# Reading the interface of a minibinder against a DUF3788 protein

The target is a bacterial protein of the DUF3788 family, possibly a single domain of it.

Target sequence: MRPDTPVSGTHQNAFIGRIDEPGAGELGTALGSAKALWDGLVAGIVAQHGADQEWKSYSPKSGWALRLKRGKRTILWLSPFDGCFEVLFILGDKALAAARHSGLSARGLRALEQAIRYPEGTGVRLLVKGPADLPVIQKLAVLKLEH

The site consists mainly of strands and their neighbouring loops. The binder is a helical miniprotein of 69 residues.

Starting binder: SKKMKRFMKKTKKELQSKDSKNEKYKEAVKENLEPVIEMVDEFEDEEDGGEVLIFIFLNLIRYLKYVFQ

Predicted complex (target, then binder):
Amino acid sequence: MRPDTPVSGTHQNAFIGRIDEPGAGELGTALGSAKALWDGLVAGIVAQHGADQEWKSYSPKSGWALRLKRGKRTILWLSPFDGCFEVLFILGDKALAAARHSGLSARGLRALEQAIRYPEGTGVRLLVKGPADLPVIQKLAVLKLEH
Amino acid sequence: SKKMKRFMKKTKKELQSKDSKNEKYKEAVKENLEPVIEMVDEFEDEEDGGEVLIFIFLNLIRYLKYVFQ
């Protein structure tokens, strides 16, 4: 009997192996109900911070992600998964310290606690599956840009 | 940077040690992470290059976990 071991809680980029960036229709199909959350978040960051958008793929094995930036500075990355997406912030020490004291939800504080510190910054990851996941991201975007 | 290369090399070795008897896994870790480590100096002139390297490295580790778990 072959064990069917679904990889629960493990997510993979929806566009592994794609040569061209995903189209809007393909993104919507992959994200499903999360598409509205994605669109609202992107539109909000663009409107509030004047962000530019850039789709990037640095390897077919890692797929495609949307980079939101202001000038040369990255605000955050959105990685599309099936039915959800992940937001990545790379925060410097000042922004991270400010985030800890900014009134984040318990989920937000846990994301900071679990983040891995690299020499160039701390990688804070947030999975977005519902609207309750967005306020933390909006707050972290402000803090990233202030510091 | 030199610190980023050292960190990435350490992470590569740690990943290889988690399943040291799986030669396909160890080779995949090498094949995917070594090119990024070798490119670190090329990213010194990139806009926000350190952040981009972290993003690339994290995504390749996710890929490896997905394929081999």

All structures and outcomes here come from computation, not from measurement. Each step mutates the running best, initially the starting binder, and is compared with it.

## Helix 1 and the face of helix 3

Problem 1. If F7P were made, would predicted binding suffer?

Solution. Yes, it would. Binder F7, in helix 1, rests against target Y118 and P119. Proline keeps no stable contact, and binder K3 also loses target P119, although binder F43 gains target Y58. Proline lacks a backbone NH and may distort the helix. The starting binder stays.

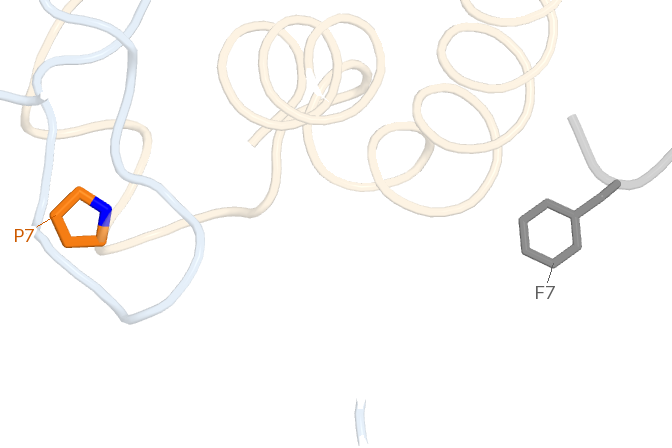
Binder F7P, overlaid with no target residue near enough to draw; close-ups show old side chains in gray, new ones in orange and target residues in blue. These views use one predicted model apiece and draw its polar contacts as dashes; a bond that most other predictions lack is treated as absent in the text.

Problem 2. What does N32Y/D48E/I54Y do to the modelled strength of the complex?

Solution. It weakens it greatly, and the mutations are dropped. In helix 2, Y32 replaces a hydrogen bond to target K61 with packing. In the binder's loop, E48 trades hydrogen bonds with target T74 for a salt bridge to target R73. In helix 3, Y54 keeps target I90 and Y118 and bonds to the I116 backbone, but loses E120 and G121. No single mutation can be blamed.

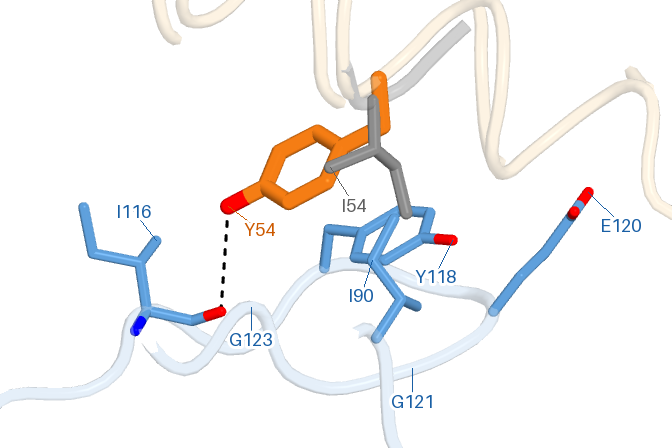
Binder I54Y among target I90, I116, Y118, E120 and G121.

Problem 3. How does E47L/E51R/Y66F affect predicted binding?

Solution. It impairs it severely, so the starting binder remains. Binder E47 lay against target K72, E51 paired with target K144, and Y66 touched target Q12. The variant cannot be placed reliably, so its contacts are unknown. Arginine facing target K144 could be repulsive, but that is only an inference.

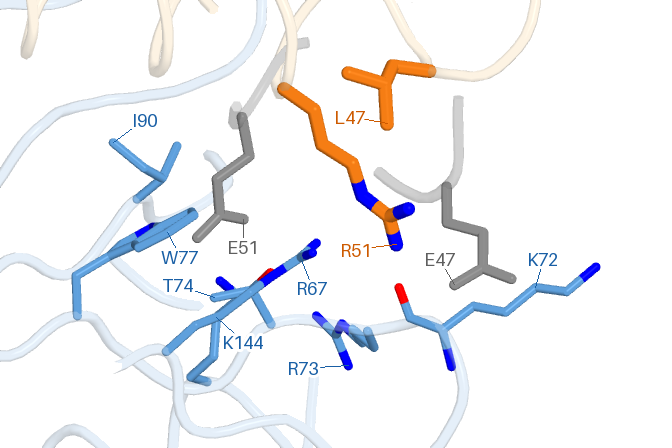
Binder E51R and E47L, overlaid on the earlier pose near target K72, T74, I90 and K144.

Problem 4. Is R62K tolerated without loss of predicted affinity?

Solution. No, affinity is expected to fall, and arginine stays. In helix 3, both side chains form a salt bridge with target E86 and sit near the like charge of target R125. Lysine lacks arginine's flat guanidinium group and loses the packing on target F81, which may matter in this setting.

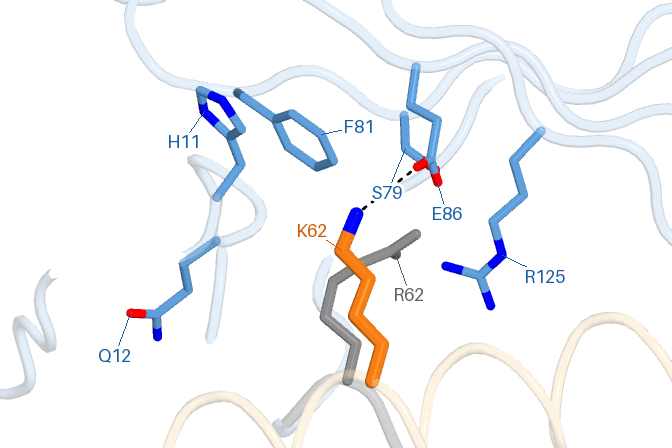
Binder R62K beside target F81, E86 and R125.

Problem 5. Would you estimate that F7K improves, impairs or maintains binding?

Solution. It likely improves it in the model, and this variant becomes the running best. Binder K7 lies against target Y118 and P119 just as phenylalanine did, so the contacts do not explain the gain. Lysine's hydrocarbon stem can supply packing while its charged tip stays in water.

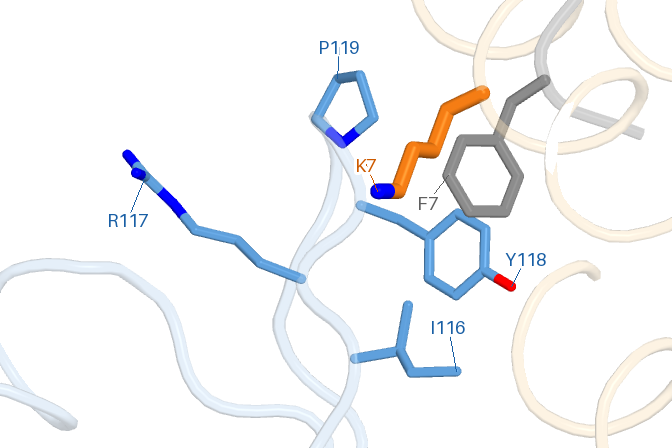
Binder F7K beside target Y118 and P119.

Problem 6. If I54M were made, would computed binding suffer?

Solution. Yes, so isoleucine is kept. Binder M54 touches the same target residues: I90, Y118, E120 and G121. Elsewhere, binder M8 loses target Y118, while binder V52 and N59 gain target W77 and R125, respectively. These shifts give no clear explanation, though the stiffer, branched isoleucine may fit better.

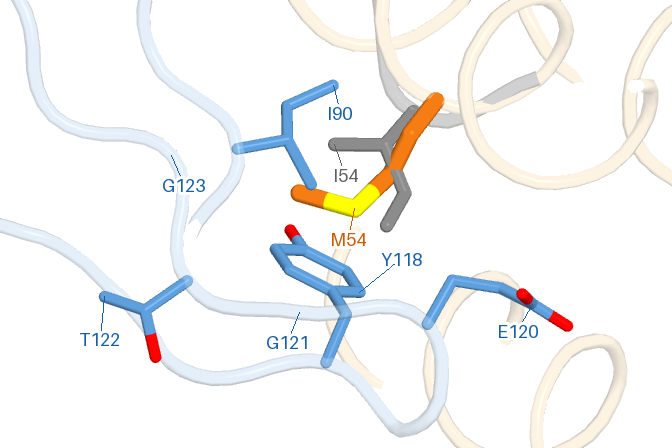
Binder I54M among target I90, Y118, E120 and G121.

## Helix 3 and its flanks

Problem 7. What does T11I/L58M/Y63Q do to the predicted strength of the complex?

Solution. It strengthens it, and all three mutations join F7K in the running best. In helix 1, I11 packs against target Y118 where threonine made a hydrogen bond. Binder L58 touched only target L88, whereas the longer M58 also reaches target Y118, G123 and R125, with a backbone hydrogen bond to R125. Binder position 63 switches from target K61 to Q12, and binder N59 gains a hydrogen bond to target R125. Broader packing may help, but the credit cannot be divided here.

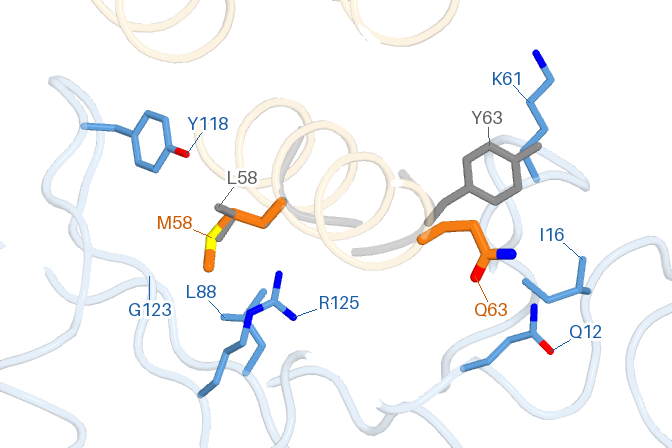
Binder L58M and Y63Q with target Q12, K61, L88, Y118 and R125.

Problem 8. What is the expected effect of E47P/R62D/Q63Y on binding?

Solution. Predicted binding is essentially unchanged, and the running best stands. Binder P47 still touches target K72, and Y63 returns to target K61. Binder D62 loses target F81 and swaps charge partners, pairing with target R125 while lying near the like charge of E86. This mixed patch seems able to accept either sign, and the F81 contact is dispensable in this combination.

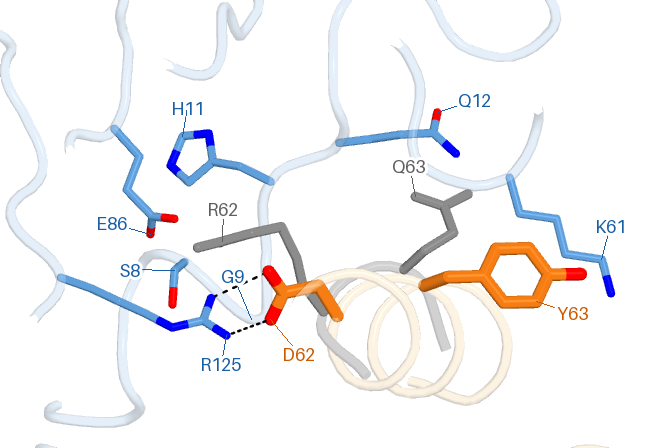
Binder R62D and Q63Y near target Q12, K61, E86 and R125.

Problem 9. Is Q63Y alone tolerated without loss of computed affinity?

Solution. Yes, with little modelled change, and Q63 is retained. Tyrosine leaves target Q12 for K61, which binder N32 now also packs against. This neutral reversal suggests that the gain in step 7 came mainly from T11I, L58M or both.

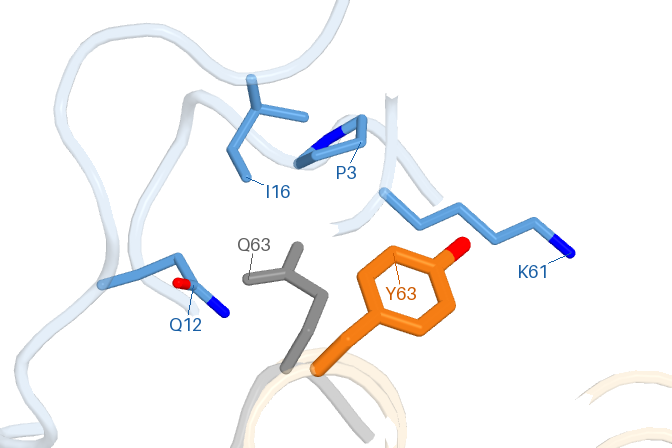
Binder Q63Y near target Q12 and K61.

Problem 10. Does L60Q improve, impair or maintain predicted binding?

Solution. It likely maintains it, and is not carried forward. Binder L60 only grazes target S59, K61 and S62, and glutamine grazes the first two. Binder M4 loses target P119 and binder N59 loses its bond to target R125, without evident cost. So marginal a position probably has room for a polar side chain.

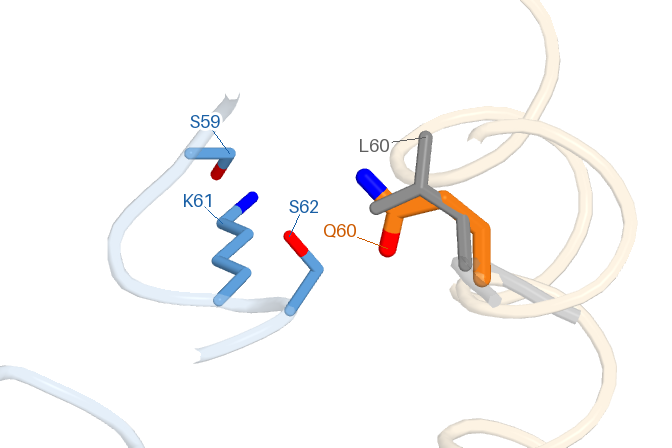
Binder L60Q near target S59, K61 and S62.

Problem 11. If Y66N were made, would modelled binding suffer?

Solution. Yes, and tyrosine stays. Late in helix 3, binder Y66 spreads across target T10, H11 and Q12. Asparagine offers only a hydrogen bond to the target H11 backbone, and binder Q63 loses target Q12 too. This target loop appears to favor a broad packing surface.

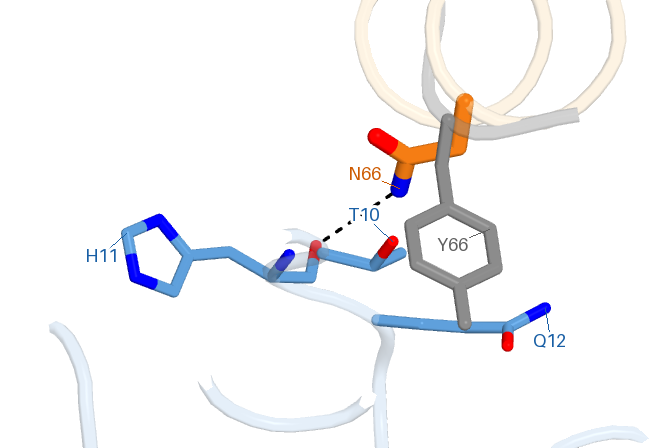
Binder Y66N against target T10, H11 and Q12.

## The rim and the binder's loop

Problem 12. What does I11W/G50R/Q63R do to the computed strength of the complex?

Solution. It weakens it sharply, and the set is discarded. Binder W11 extends from target Y118 to P119 and E120. Binder R50 forms a salt bridge with target E120, which glycine only brushed. Binder R63 hydrogen-bonds to target Q12 and the K61 backbone. Despite these additions, binder K3 and M4 lose target P119, and M4 loses Y118. The added bulk may displace helix 1, though no mutation is isolated.

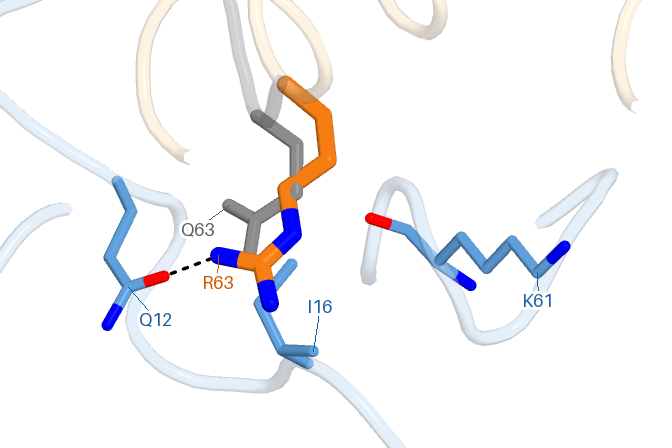
Binder Q63R near target Q12, I16 and K61.

Problem 13. How does K3N/E47K/E51M change predicted binding?

Solution. It impairs it, so the running best is unchanged. Binder N3 keeps target P119, but K47 no longer holds target K72. Binder M51 keeps target I90 while giving up the salt bridge to K144. Removing acids near target lysines is a plausible cause, though step 8 tolerated the loss of binder E47.

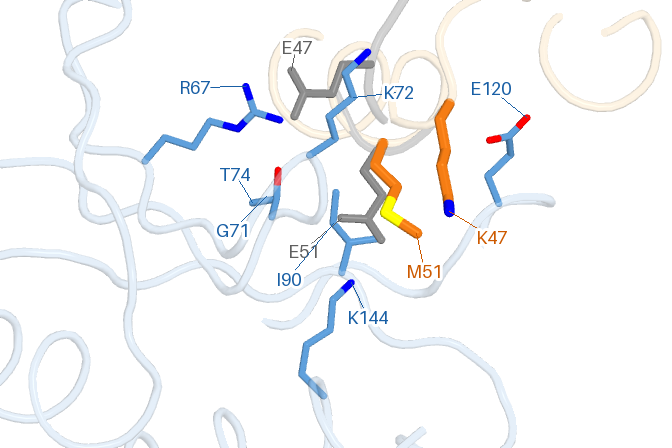
Binder E51M and E47K near target K72, I90 and K144.

Problem 14. Is M4Q/K7F/Q63M tolerated without loss of modelled affinity?

Solution. No, predicted affinity drops, and none is kept. Binder M4 and K7 covered target Y118 and P119, but Q4 and F7 make no lasting contact. Binder M63 moves from target Q12 to K61. Binder K3 and I11 also let go, while binder R6 and K10 meet target E120. Helix 1 seems to have shifted, though the mutation responsible is unclear.

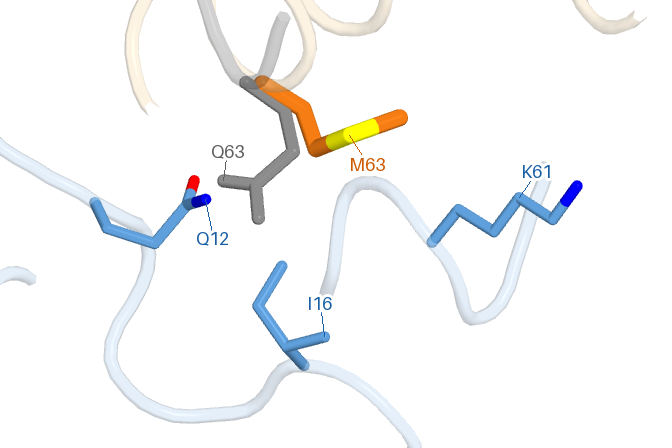
Binder Q63M near target Q12, I16 and K61.

Problem 15. Is M4A/D48N/F55L expected to improve, impair or maintain binding?

Solution. It likely impairs it in the model, and is set aside. Binder A4 keeps target P119 but loses Y118 and E120. Binder N48 exchanges the salt bridge to target R67 and the bonds to T74 for a bond to the K72 backbone. Binder L55 retains target Y58, W77 and L88 but misses A65. Any of these losses could contribute.

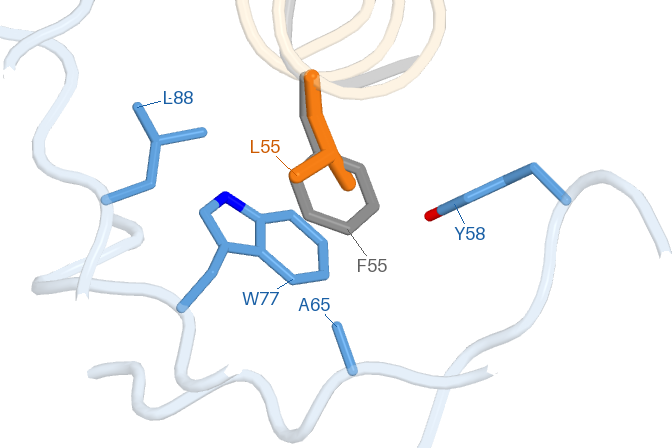
Binder F55L among target Y58, A65, W77 and L88.

## Along helix 3 and across to helix 2

Problem 16. If V52I were made, would predicted binding suffer?

Solution. No, it would hold steady, and valine remains. Binder I52 keeps target Y58 but loses W77, while binder E47 gains a salt bridge to target K72. Either branched hydrophobic side chain seems adequate beside the target tyrosine.

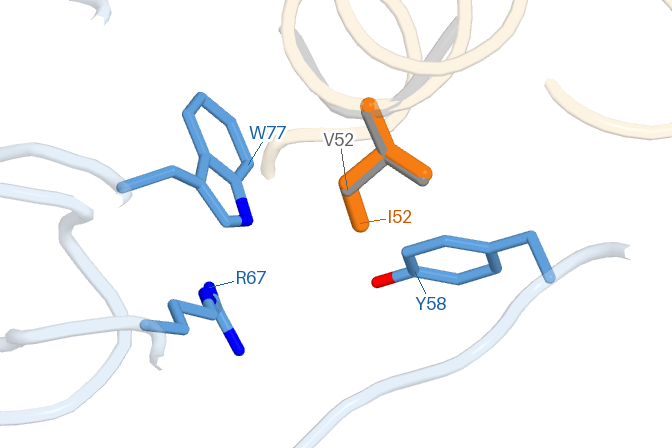
Binder V52I beside target Y58, R67 and W77.

Problem 17. What does E51D do to the modelled strength of the complex?

Solution. Nothing notable, so glutamate stays. The shorter aspartate preserves both the packing on target I90 and the salt bridge to target K144. Together with steps 3 and 13, this suggests that charge matters more than length here.

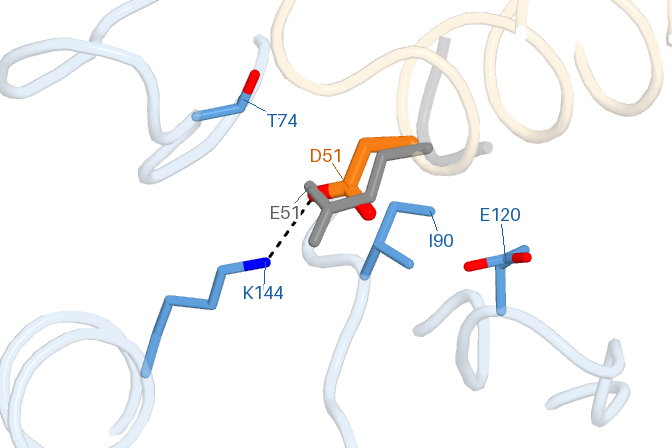
Binder E51D near target I90 and K144.

Problem 18. What does the model predict for binding after M58L/L60G/Q63Y?

Solution. Binding is predicted to weaken, and the mutations are dropped. Binder L58 keeps target L88 but loses Y118, G123 and R125, and binder N59 loses its bond to target R125. Binder G60 gives up leucine's faint contacts, and Y63 moves to target K61. Since Q63Y alone is neutral, the likelier causes are leucine's shorter reach and glycine's tendency to loosen helices.

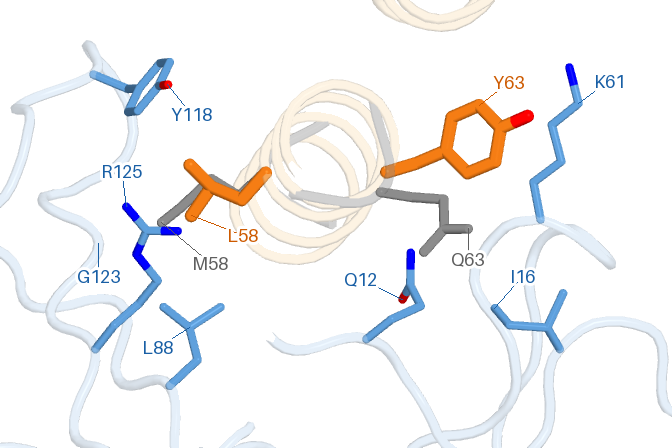
Binder M58L and Q63Y with target Q12, K61, L88, Y118 and R125.

Problem 19. Is N32D tolerated without loss of predicted affinity?

Solution. Yes, it is expected to stay about level, and asparagine is retained. In helix 2, the hydrogen bond to target K61 becomes a salt bridge with some packing. Water may compete for this lysine, leaving little net benefit.

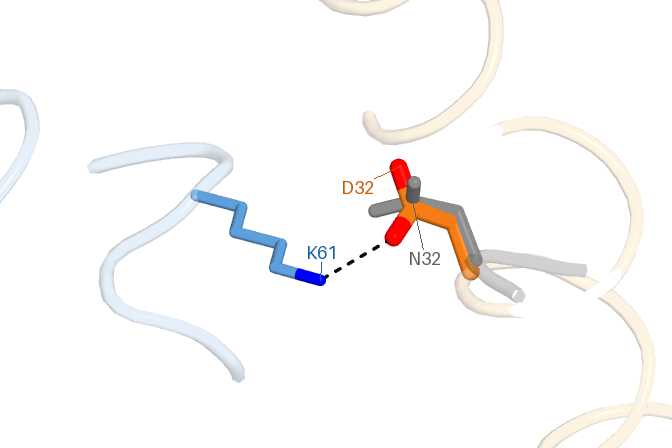
Binder N32D beside target K61.

## What the target wants

The best design overall is F7K/T11I/L58M/Y63Q, reached at step 7. Its interface is confidently modelled, and it is predicted to bind far better than the starting binder.

Final binder: SKKMKRKMKKIKKELQSKDSKNEKYKEAVKENLEPVIEMVDEFEDEEDGGEVLIFIFMNLIRQLKYVFQ

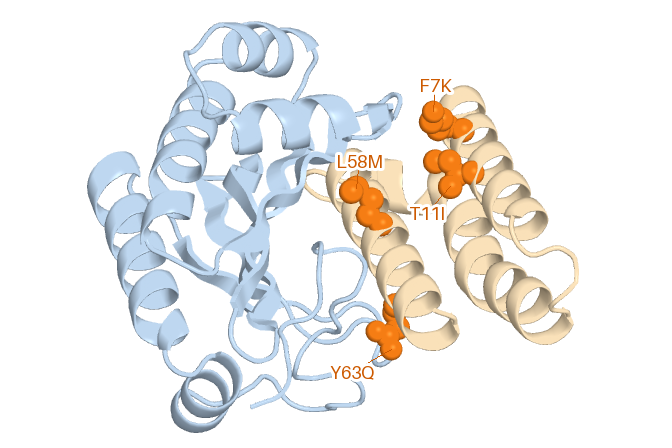
The final complex, with the target pale blue, the binder pale orange and the mutated side chains as orange spheres.

The predictions favor a hydrophobic face on helix 3. Binder I54 lies against target I90 and Y118, F55 against target Y58, W77 and L88, and M58 spans target L88 to R125. Valine or isoleucine serves at binder position 52. On helix 1, binder M4, K7 and I11 cover the target's Y118 region, with lysine preferred at 7. Support for M4, I11, F55 and M58 comes only from combined mutations.

Around this core, the models favor an acid at binder position 51 for target K144, D48 for target R67 and T74, and the broad ring of Y66 for the target's T10–Q12 loop. Binder position 62 prefers arginine to lysine, although aspartate is tolerated in one combination. Binder positions 32, 60 and 63 allow some variation.

The predictions argue against proline at binder position 7, methionine at 54 and asparagine at 66. Less certainly, they discourage removing the acids at 48 and 51 or crowding positions 11 and 50 with bulky side chains.